The starting design is a 64-residue minibinder made of two helices, and its target is the 2-oxoglutarate-dependent ethylene/succinate-forming enzyme from Pseudomonadota.

Target: MDIAAIPVIDIAGLGADPAAGAAVAAQMLAAAEATGFFYVRNHGVPQALIDSVFAMAADFFALPEAARRQVAVNPWHRGLVQAGEARMYAGARPDLKESFIWGLDSATDAAAPDAHGTPPNQWPQAPAGMRAAFTAYLDAANAVGWRLLRAFAASLGVAEDMFVRRIAHPTSRGSVIHYPPQPPDAAGDQFGVSPHTDWGCLTLLCQDATGGLEVRGHDGWVTAHPIPGTYVVNVGDLLARWSNDRFRSTPHRVVNRSGRQRLSCAVFVDPDRDTPIVPVTRPGEAARYEPVTCGAYVQSRFDAAFAYRQRADDQKAAG

Starting binder: MTKKQLKILWASHMAEYRRHLRLLAEHGGATPETEEAHRRYQKSADELFDAALEEQEAERRRRR

A model of the two together, with the target as the first chain:
Amino acid sequence: MDIAAIPVIDIAGLGADPAAGAAVAAQMLAAAEATGFFYVRNHGVPQALIDSVFAMAADFFALPEAARRQVAVNPWHRGLVQAGEARMYAGARPDLKESFIWGLDSATDAAAPDAHGTPPNQWPQAPAGMRAAFTAYLDAANAVGWRLLRAFAASLGVAEDMFVRRIAHPTSRGSVIHYPPQPPDAAGDQFGVSPHTDWGCLTLLCQDATGGLEVRGHDGWVTAHPIPGTYVVNVGDLLARWSNDRFRSTPHRVVNRSGRQRLSCAVFVDPDRDTPIVPVTRPGEAARYEPVTCGAYVQSRFDAAFAYRQRADDQKAAG
Amino acid sequence: MTKKQLKILWASHMAEYRRHLRLLAEHGGATPETEEAHRRYQKSADELFDAALEEQEAERRRRR
């Protein structure tokens, strides 16, 4: 598949009149079938909220190690993942990034999931207001994601709420990601984030001006440049599965050789844990995948990822 | 709706899924038989989706 450019789609027409909405949905379908990547502009998330999240992320990552350790990632993958703690596959170099991961707040501040199964977040004492800003941001980005999923359903000719009709306790997560400067001559196989696909439905990415996001094309990697006022949106593996592979989930990576640090914020838009993911098919088309719940699918991906890490550790011990 | 009833419905849906795949392989595409199997598969998916939501709401009421 040749990628000439990643399209910019104006989504102001979603939720307006039916003709405007259909035109947006058609552009989204074309992008999803081609690369699974597109920019969206006029998404409606206030710039001031985005700016506050980035400012607070910068302050958080500048905290002393002792303060950062207080919010180390928990068993439900909420909190700080430090540089060198993650690998994308066995034999890969560690990614050059660190991240802070949060989701919807649980109903309590207990150390275990609440009655709805929502895991606890790990909120730091500083910067002040981080919990409120990050929660508001996740809600706003989720709302954009729901609008996009409705347009995708319409574009497939199915009920508009096919992908979102069961949203009560979504499993959406936010991740602010800090990439320290890397040397311009760093090894070709060392990345800010190694090549990967996203596991969920949609990712809404806001990146700073540094850039470094690349998407796998037919003949190599294509740069997804920062465009002010936009999100970069991509299809994840779960939505590709849900669309019976009509939508593509495309490998992407981050390479930061600018000599400057990079900040980005990703929101992973995902349905409730118990949502049945039954591939959407046309008459005469075989479903390519067995049905699975959202939660079971994500768990299987975590289990596979940790299995390769254990094998890598065993290899080091033997050597 | 109970967890046992939901599990039975999942099994029923999986049977419709497998039946549809088998008939597609036997008939080589869209025929009256495979279209009927597809409609049953889709209907069972909708029923499963609705049952999962109903069970989730009932379970949370029991915990409160």
């Amino acid at each position: 598949m040749d990628i000439a450019a990643i399209p910019v789609i104006d989504i102001a027409g979603l939720g307006a009149d039916p003709a405007a909405g259909a035109a947006v949905a058609a552009q989204m379908l074309a992008a999803a079938e081609a690369t699974g990547f597109f920019y969206v502009r006029n998404h409606g998330v206030p710039q001031a909220l985005i700016d506050s999240v980035f400012a607070m992320a910068a302050d958080f990552f500048a905290l002393p190690e002792a303060a950062r350790r207080q919010v180390a990632v928990n068993p439900w993958h909420r909190g700080l993942v430090q540089a060198g703690e993650a690998r994308m596959y066995a034999g890969a170099r560690p990614d050059l990034k660190e991240s802070f991961i949060w989701g919807l707040d649980s109903a309590t501040d207990a150390a275990a999931p609440d009655a709805h199964g929502t895991p606890p977040n790990q909120w730091p004492q500083a910067p002040a207001g981080m919990r409120a800003a990050f929660t508001a941001y996740l809600d706003a980005a989720n709302a954009v994601g729901w609008r996009l999923l409705r347009a995708f359903a319409a574009s497939l000719g199915v009920a508009e709420d096919m992908f979102v009709r069961r949203i009560a306790h979504p499993t959406s997560r936010g991740s602010v990601i800090h990439y320290p400067p890397q040397p311009p001559d760093a090894a070709g196989d060392q990345f800010g984030v190694s090549p990967h696909t996203d596991w969920g439905c949609l990712t809404l990415l806001c990146q700073d001006a540094t850039g470094g996001l690349e998407v796998r094309g037919h003949d190599g990697w294509v740069t997804a440049h920062p465009i002010p006022g936009t999100y970069v949106v991509n299809v994840g593996d779960l939505l590709a599965r849900w669309s019976n592979d009509r939508f593509r989930s495309t490998p992407h990576r981050v390479v930061n050789r600018s000599g400057r640090q990079r900040l980005s914020c990703a929101v992973f838009v995902d349905p409730d844990r118990d949502t049945p993911i039954v591939p959407v098919t046309r008459p005469g088309e075989a479903a390519r995948y067995e049905p699975v719940t959202c939660g079971a699918y994500v768990q299987s991906r975590f289990d596979a990822a940790f299995a390769y890490r254990q094998r890598a550790d065993d290899q080091k011990a033997a050597g | 709706m109970t967890k046992k009833q939901l599990k039975i419905l999942w099994a029923s849906h999986m049977a419709e899924y497998r039946r549809h795949l088998r008939l597609l392989a036997e008939h080589g595409g869209a025929t009256p038989e495979t279209e009927e199997a597809h409609r049953r598969y889709q209907k069972s998916a909708d029923e499963l989706f609705d049952a999962a939501l109903e069970e989730q709401e009932a379970e949370r009421r029991r915990r409160r």

All structures here, and all verdicts on whether binding rises, falls or holds, come from computation rather than measurement.

The binder lies across a patch of target loops. Its first helix sets Trp10, His13, Met14, Tyr17, Leu21 and Leu24 along the target stretch from Pro276 to Thr293. On its second helix, His38 and Tyr41 hydrogen-bond to the target's Thr281 and Pro279 backbone, respectively. Binder residues Asp46, Phe49, Asp50 and Leu53 gather around the target's Arg165 and Arg166, while Gln56 and Arg60 reach the target's Asp272 and His116.

## Variant 1: F49D/R60H

Following F49D/R60H, predicted binding is reduced relative to the starting design. In that design, the binder's Phe49 rests against the target's Arg165, Arg166, Thr275 and Pro276, and Arg60 hydrogen-bonds to His116. The variant cannot be placed reliably. Aspartate might seem suited to the arginines, but it removes a broad nonpolar surface, while histidine shortens the reach at position 60. Either could be responsible.

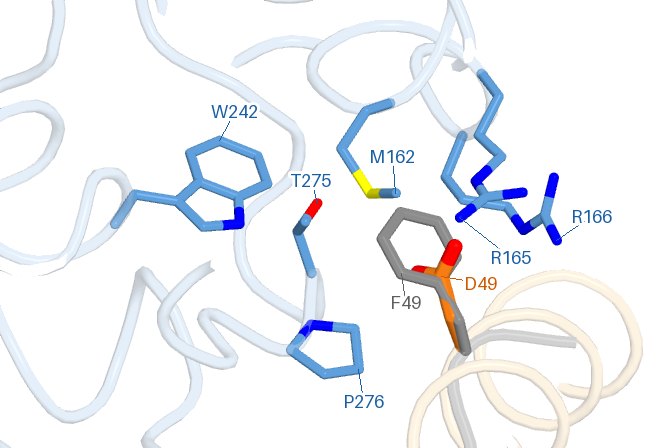
F49D beside target Arg165, Arg166, Thr275 and Pro276, with the old side chain gray, the new one orange and target residues blue. These views use one predicted model apiece and draw its polar contacts as dashes; the discussion ignores those that don't recur across predictions.

## Variant 2: W10L/R64Q

W10L/R64Q is probably a worse binder, by prediction. The binder's Trp10 spans the target's Pro276, Pro291, Val292 and Thr293, whereas Arg64 makes no lasting contact. No dependable pose emerges for the variant. Losing the large ring is the likelier cause, though neither mutation is tested alone.

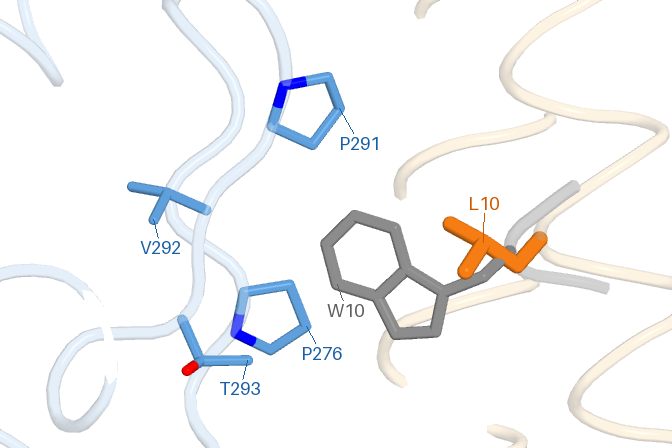
W10L among target Pro276, Pro291, Val292 and Thr293.

## Variant 3: D50G

Modeling suggests that, upon D50G, the binder loses affinity for the target. The binder's Asp50 forms a salt bridge with the target's Arg166, and with glycine the binding position becomes uncertain. Glycine removes the charge and also favors helices poorly, so both effects may contribute.

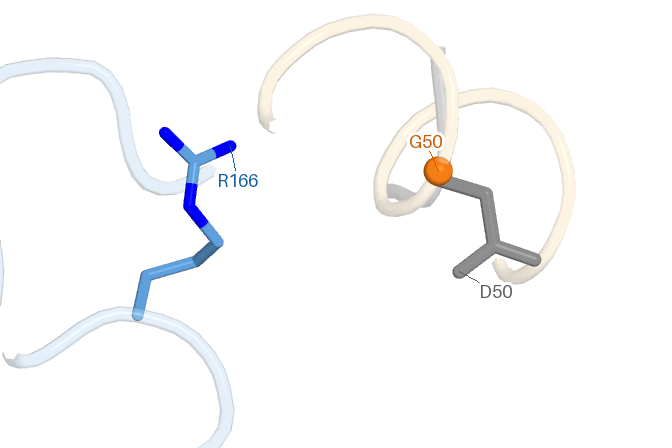
D50G next to target Arg166.

## Variant 4: L53F

With L53F, the binder's predicted hold on the target tightens greatly, and this variant becomes the running best. Leu53 touches only the target's Arg166, while Phe53 reaches Ala168 as well. The broad, flat ring plausibly covers this surface more fully. Elsewhere, the binder's His38 picks up the target's Arg282, and Arg63 meets Ala115.

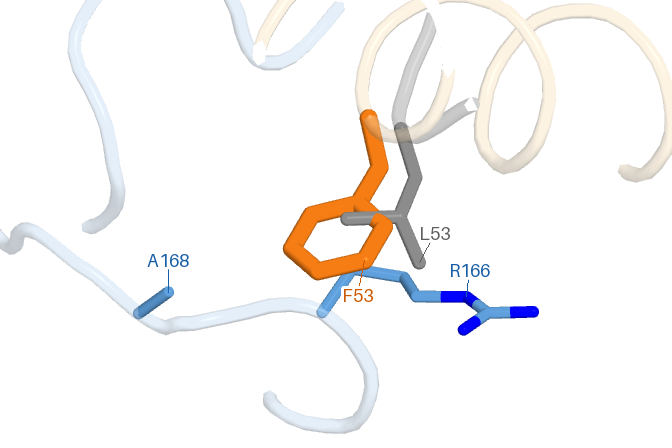
L53F with target Arg166 and Ala168.

## Variant 5: E35K/Q56F

Following E35K/Q56F, computed binding falls far below that of the running best. The binder's Glu35 only grazes the target's Pro283, but Gln56 hydrogen-bonds to Asp272, a bond that a phenylalanine side chain cannot make. The variant has no trustworthy pose, and the effect of that loss cannot be separated from the charge reversal at position 35.

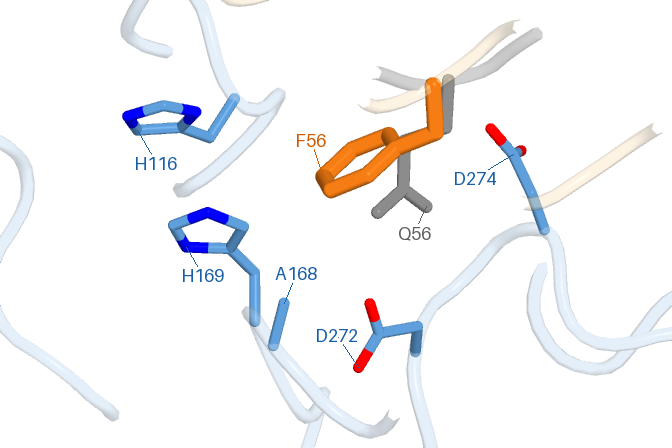
Q56F near target His116, His169, Asp272 and Asp274.

## Variant 6: D50Q/R60K

The prediction marks D50Q/R60K as a much worse binder. In the running best, the binder's Asp50 forms salt bridges with the target's Arg165 and Arg166, and Arg60 leans on His116. Again, no clear placement is found. Glutamine suits a helix but is neutral, so this result and D50G both hint that the charge matters, although Lys60 may share the blame.

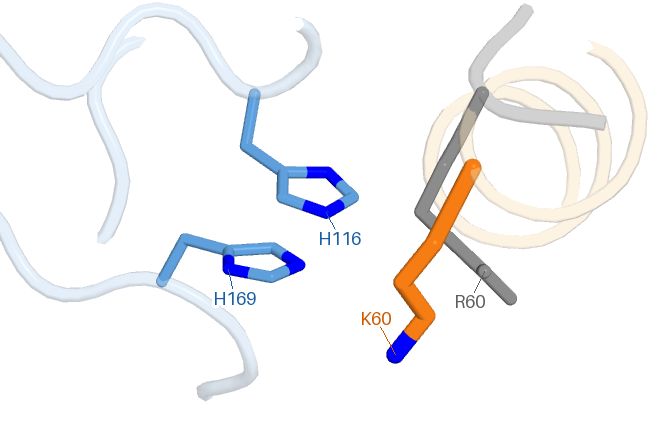
R60K beside target His116 and His169.

## Variant 7: F49L/R60Y

Modeling suggests that the binder gains affinity upon F49L/R60Y, making this the running best, with Phe53 retained. The binder's Leu49 keeps the contacts of Phe49 with the target's Arg165 and Arg166 but gives up Thr275. Where Arg60 lay against His116, Tyr60 contacts both His116 and His169 and hydrogen-bonds to the His116 backbone. The binder's Glu57 also gains a hydrogen bond to His169. A ring with a hydroxyl seems well matched to these histidines, but the gain belongs to the pair of mutations.

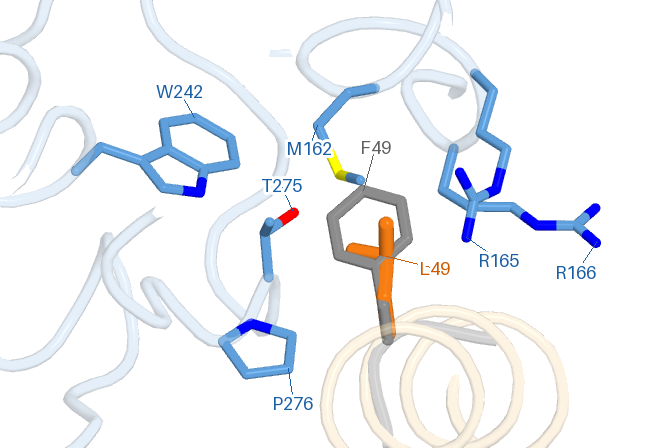
F49L with target Arg165, Arg166, Thr275 and Pro276.

## Variant 8: Y41L/Y60R

With Y41L/Y60R, the modeled hold on the target loosens. The binder's Tyr41 lies against the target's Val278 and Ala287 and hydrogen-bonds to the Pro279 backbone, whereas Leu41 keeps no consistent contact. Arg60 still touches both target histidines and hydrogen-bonds to His116, though no longer through its backbone. The binder's Asp46 also loses its salt bridge to Arg165. The contacts point more toward position 41, without isolating it.

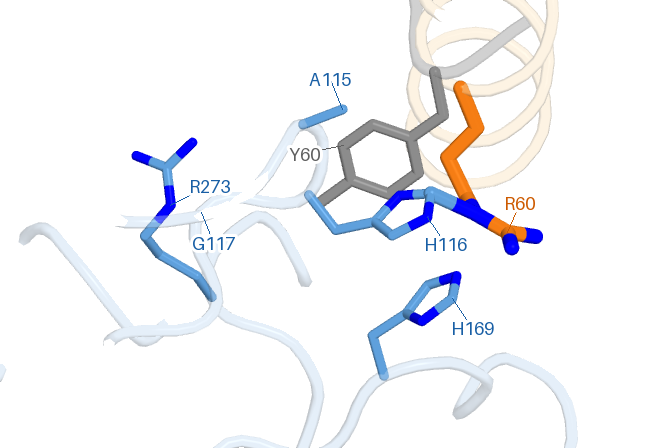
Y60R near target Ala115, His116, Gly117 and His169.

## Variant 9: Y17F/H20N

Following Y17F/H20N, predicted binding is essentially unaltered, and the running best stands. The binder's Phe17 keeps the contacts of Tyr17 with the target's Ala287 and Glu290 and adds Tyr289, suggesting that the hydroxyl is dispensable. Position 20 just brushes the target's Glu285 as either histidine or asparagine.

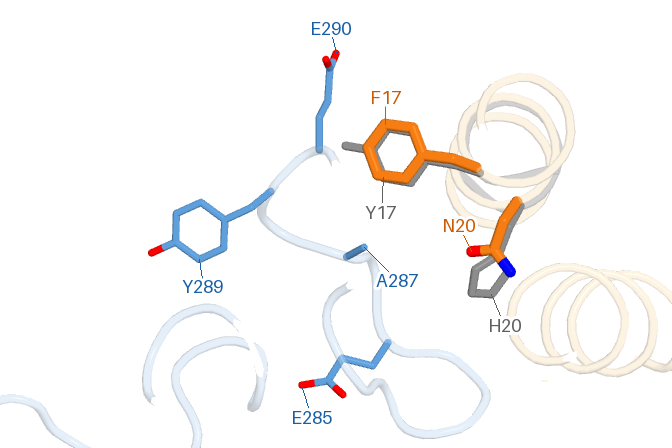
Y17F/H20N alongside target Glu285, Ala287, Tyr289 and Glu290.

## Variant 10: L21Q

L21Q is probably a neutral change, according to the model, and is not kept. The binder's Leu21 touches the target's Ala286, while Gln21 also contacts Ala287 and hydrogen-bonds to its backbone. Meanwhile, the binder's His13 gains Val278 and Tyr41 loses Ala287. The new bond may merely repay the cost of taking a polar group out of water.

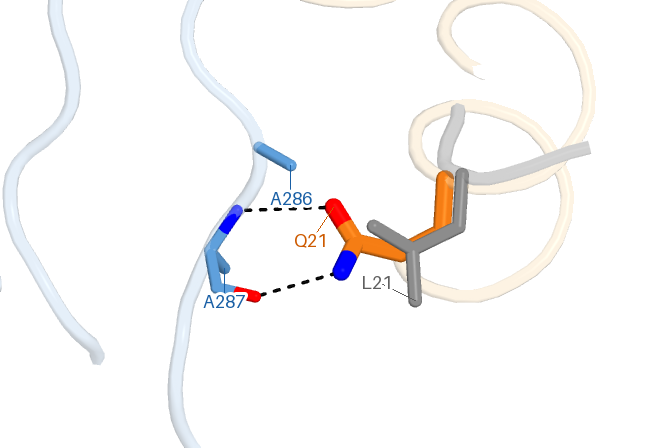
L21Q next to target Ala286 and Ala287.

## Variant 11: Q56Y

Modeling suggests that, upon Q56Y, the binder loses affinity. The binder's Tyr56 still touches the target's Asp272, reaches His116 and His169, and hydrogen-bonds to the His116 backbone. However, the hydrogen bond that Gln56 made to Asp272 is gone. Together with the earlier variant carrying Q56F, this suggests that bonding to the aspartate is worth more than extra aromatic surface here.

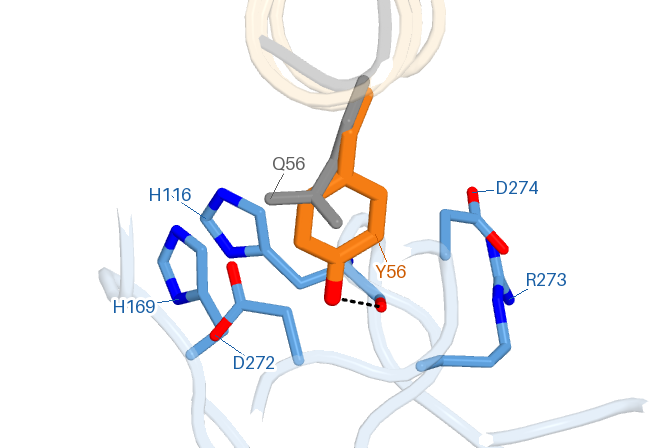
Q56Y among target His116, His169 and Asp272.

## Variant 12: L24I

With L24I, the predicted hold is about unchanged, so leucine stays. The binder's Ile24 preserves the contacts of Leu24 with the target's Gly284 and Ala286 and adds Glu285. This end of the interface appears to accept either shape of aliphatic side chain.

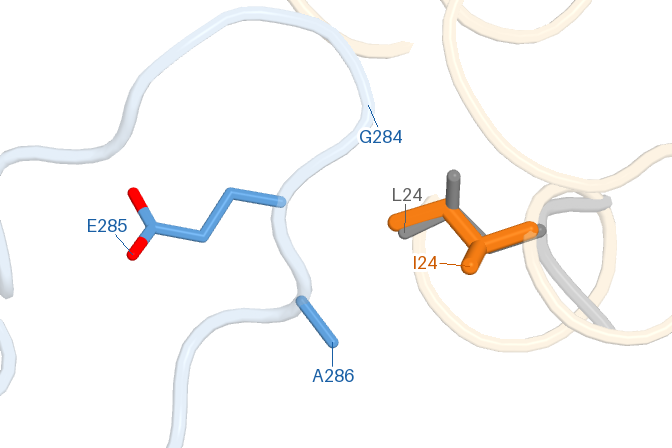
L24I against target Gly284, Glu285 and Ala286.

## Variant 13: A52P

Following A52P, computed binding is sharply reduced. The binder's Ala52 sits against the target's Pro276, but Pro52 leaves it and only skims Arg166. The binder also loses the Asp50 salt bridge to Arg166, the Phe53 contact with Ala168 and the Tyr41 contact with Ala287, although His13 gains Val278. Proline lacks the backbone NH that a helix needs, so it probably distorts the second helix and displaces its neighbors.

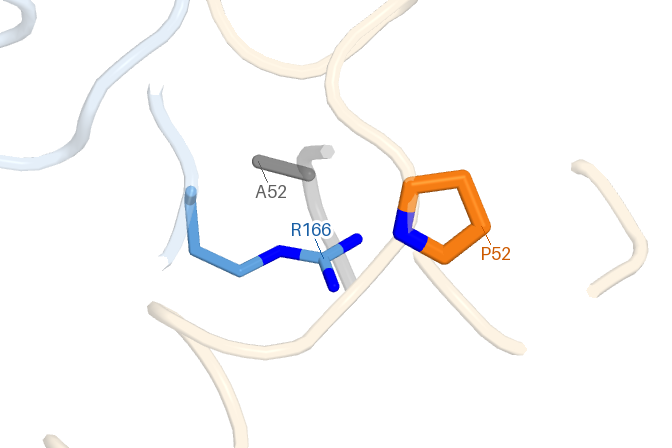
A52P near target Arg166, with the old binder laid onto the new pose.

## Variant 14: R63K

R63K comes out as a probably neutral change in predicted binding, and it is not carried forward. The binder's Arg63 contacts the target's Ala115 and hydrogen-bonds to its backbone, whereas Lys63 hardly reaches it. This bond near the binder's tip seems to add little, perhaps because water competes for it.

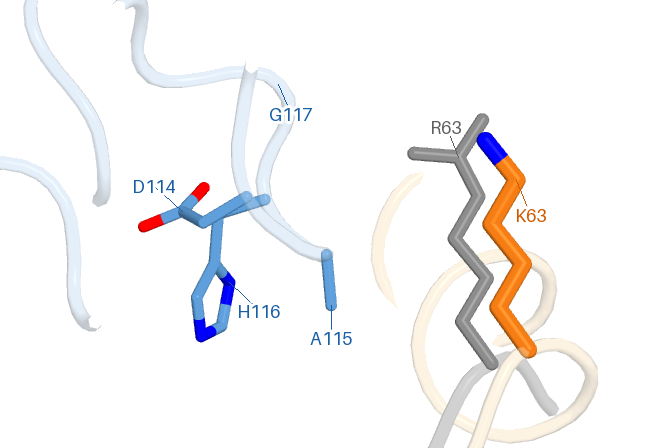
R63K beside target Asp114, Ala115 and His116.

## Variant 15: H38L

Modeling suggests that, upon H38L, the binder loses a great deal of affinity. The binder's His38 hydrogen-bonds to both the backbone and side chain of the target's Thr281 and nestles against Arg282 and Pro283. With leucine, the complex cannot be modeled with confidence. The imidazole likely anchors this loop through polar bonds that leucine cannot supply.

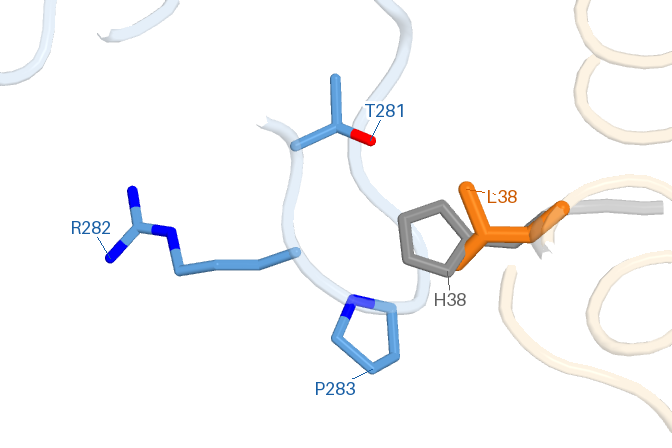
H38L with target Thr281, Arg282 and Pro283.

## The final design

The best design overall is variant 7, carrying F49L/L53F/R60Y. It is predicted to bind far better than the starting design, and its interface is modeled with confidence.

Final binder: MTKKQLKILWASHMAEYRRHLRLLAEHGGATPETEEAHRRYQKSADELLDAAFEEQEAEYRRRR

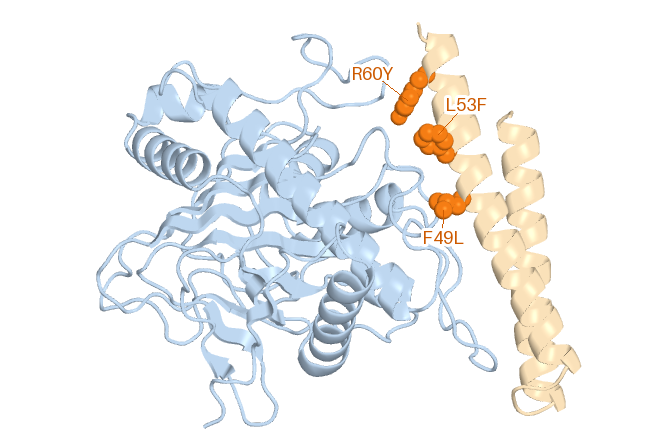
The whole final complex, with the target pale blue, the binder pale orange and the side chains at positions 49, 53 and 60 as orange spheres.

## What this target wants

The predictions favor an unbroken second helix that combines nonpolar cover with well-placed polar groups. Single mutations give the clearest support for phenylalanine at binder position 53 over the target's Arg166 and Ala168, histidine at 38 bonding to Thr281, aspartate at 50 facing the arginines, and glutamine at 56 bonding to Asp272.

Paired mutations give more tentative support for a large ring at binder position 10 against the target's prolines, tyrosine at 41 by Val278 and Pro279, a nonpolar residue at 49, and tyrosine at 60 against His116 and His169. Binder positions 17, 20, 21, 24 and 63 tolerate the mutations tried, with no clear predicted gain.

The predictions disfavor proline at 52, loss of the negative charge at 50, and aromatic or aliphatic replacements that break the hydrogen bonds at 56 or 38, even when the new side chain touches more of the target.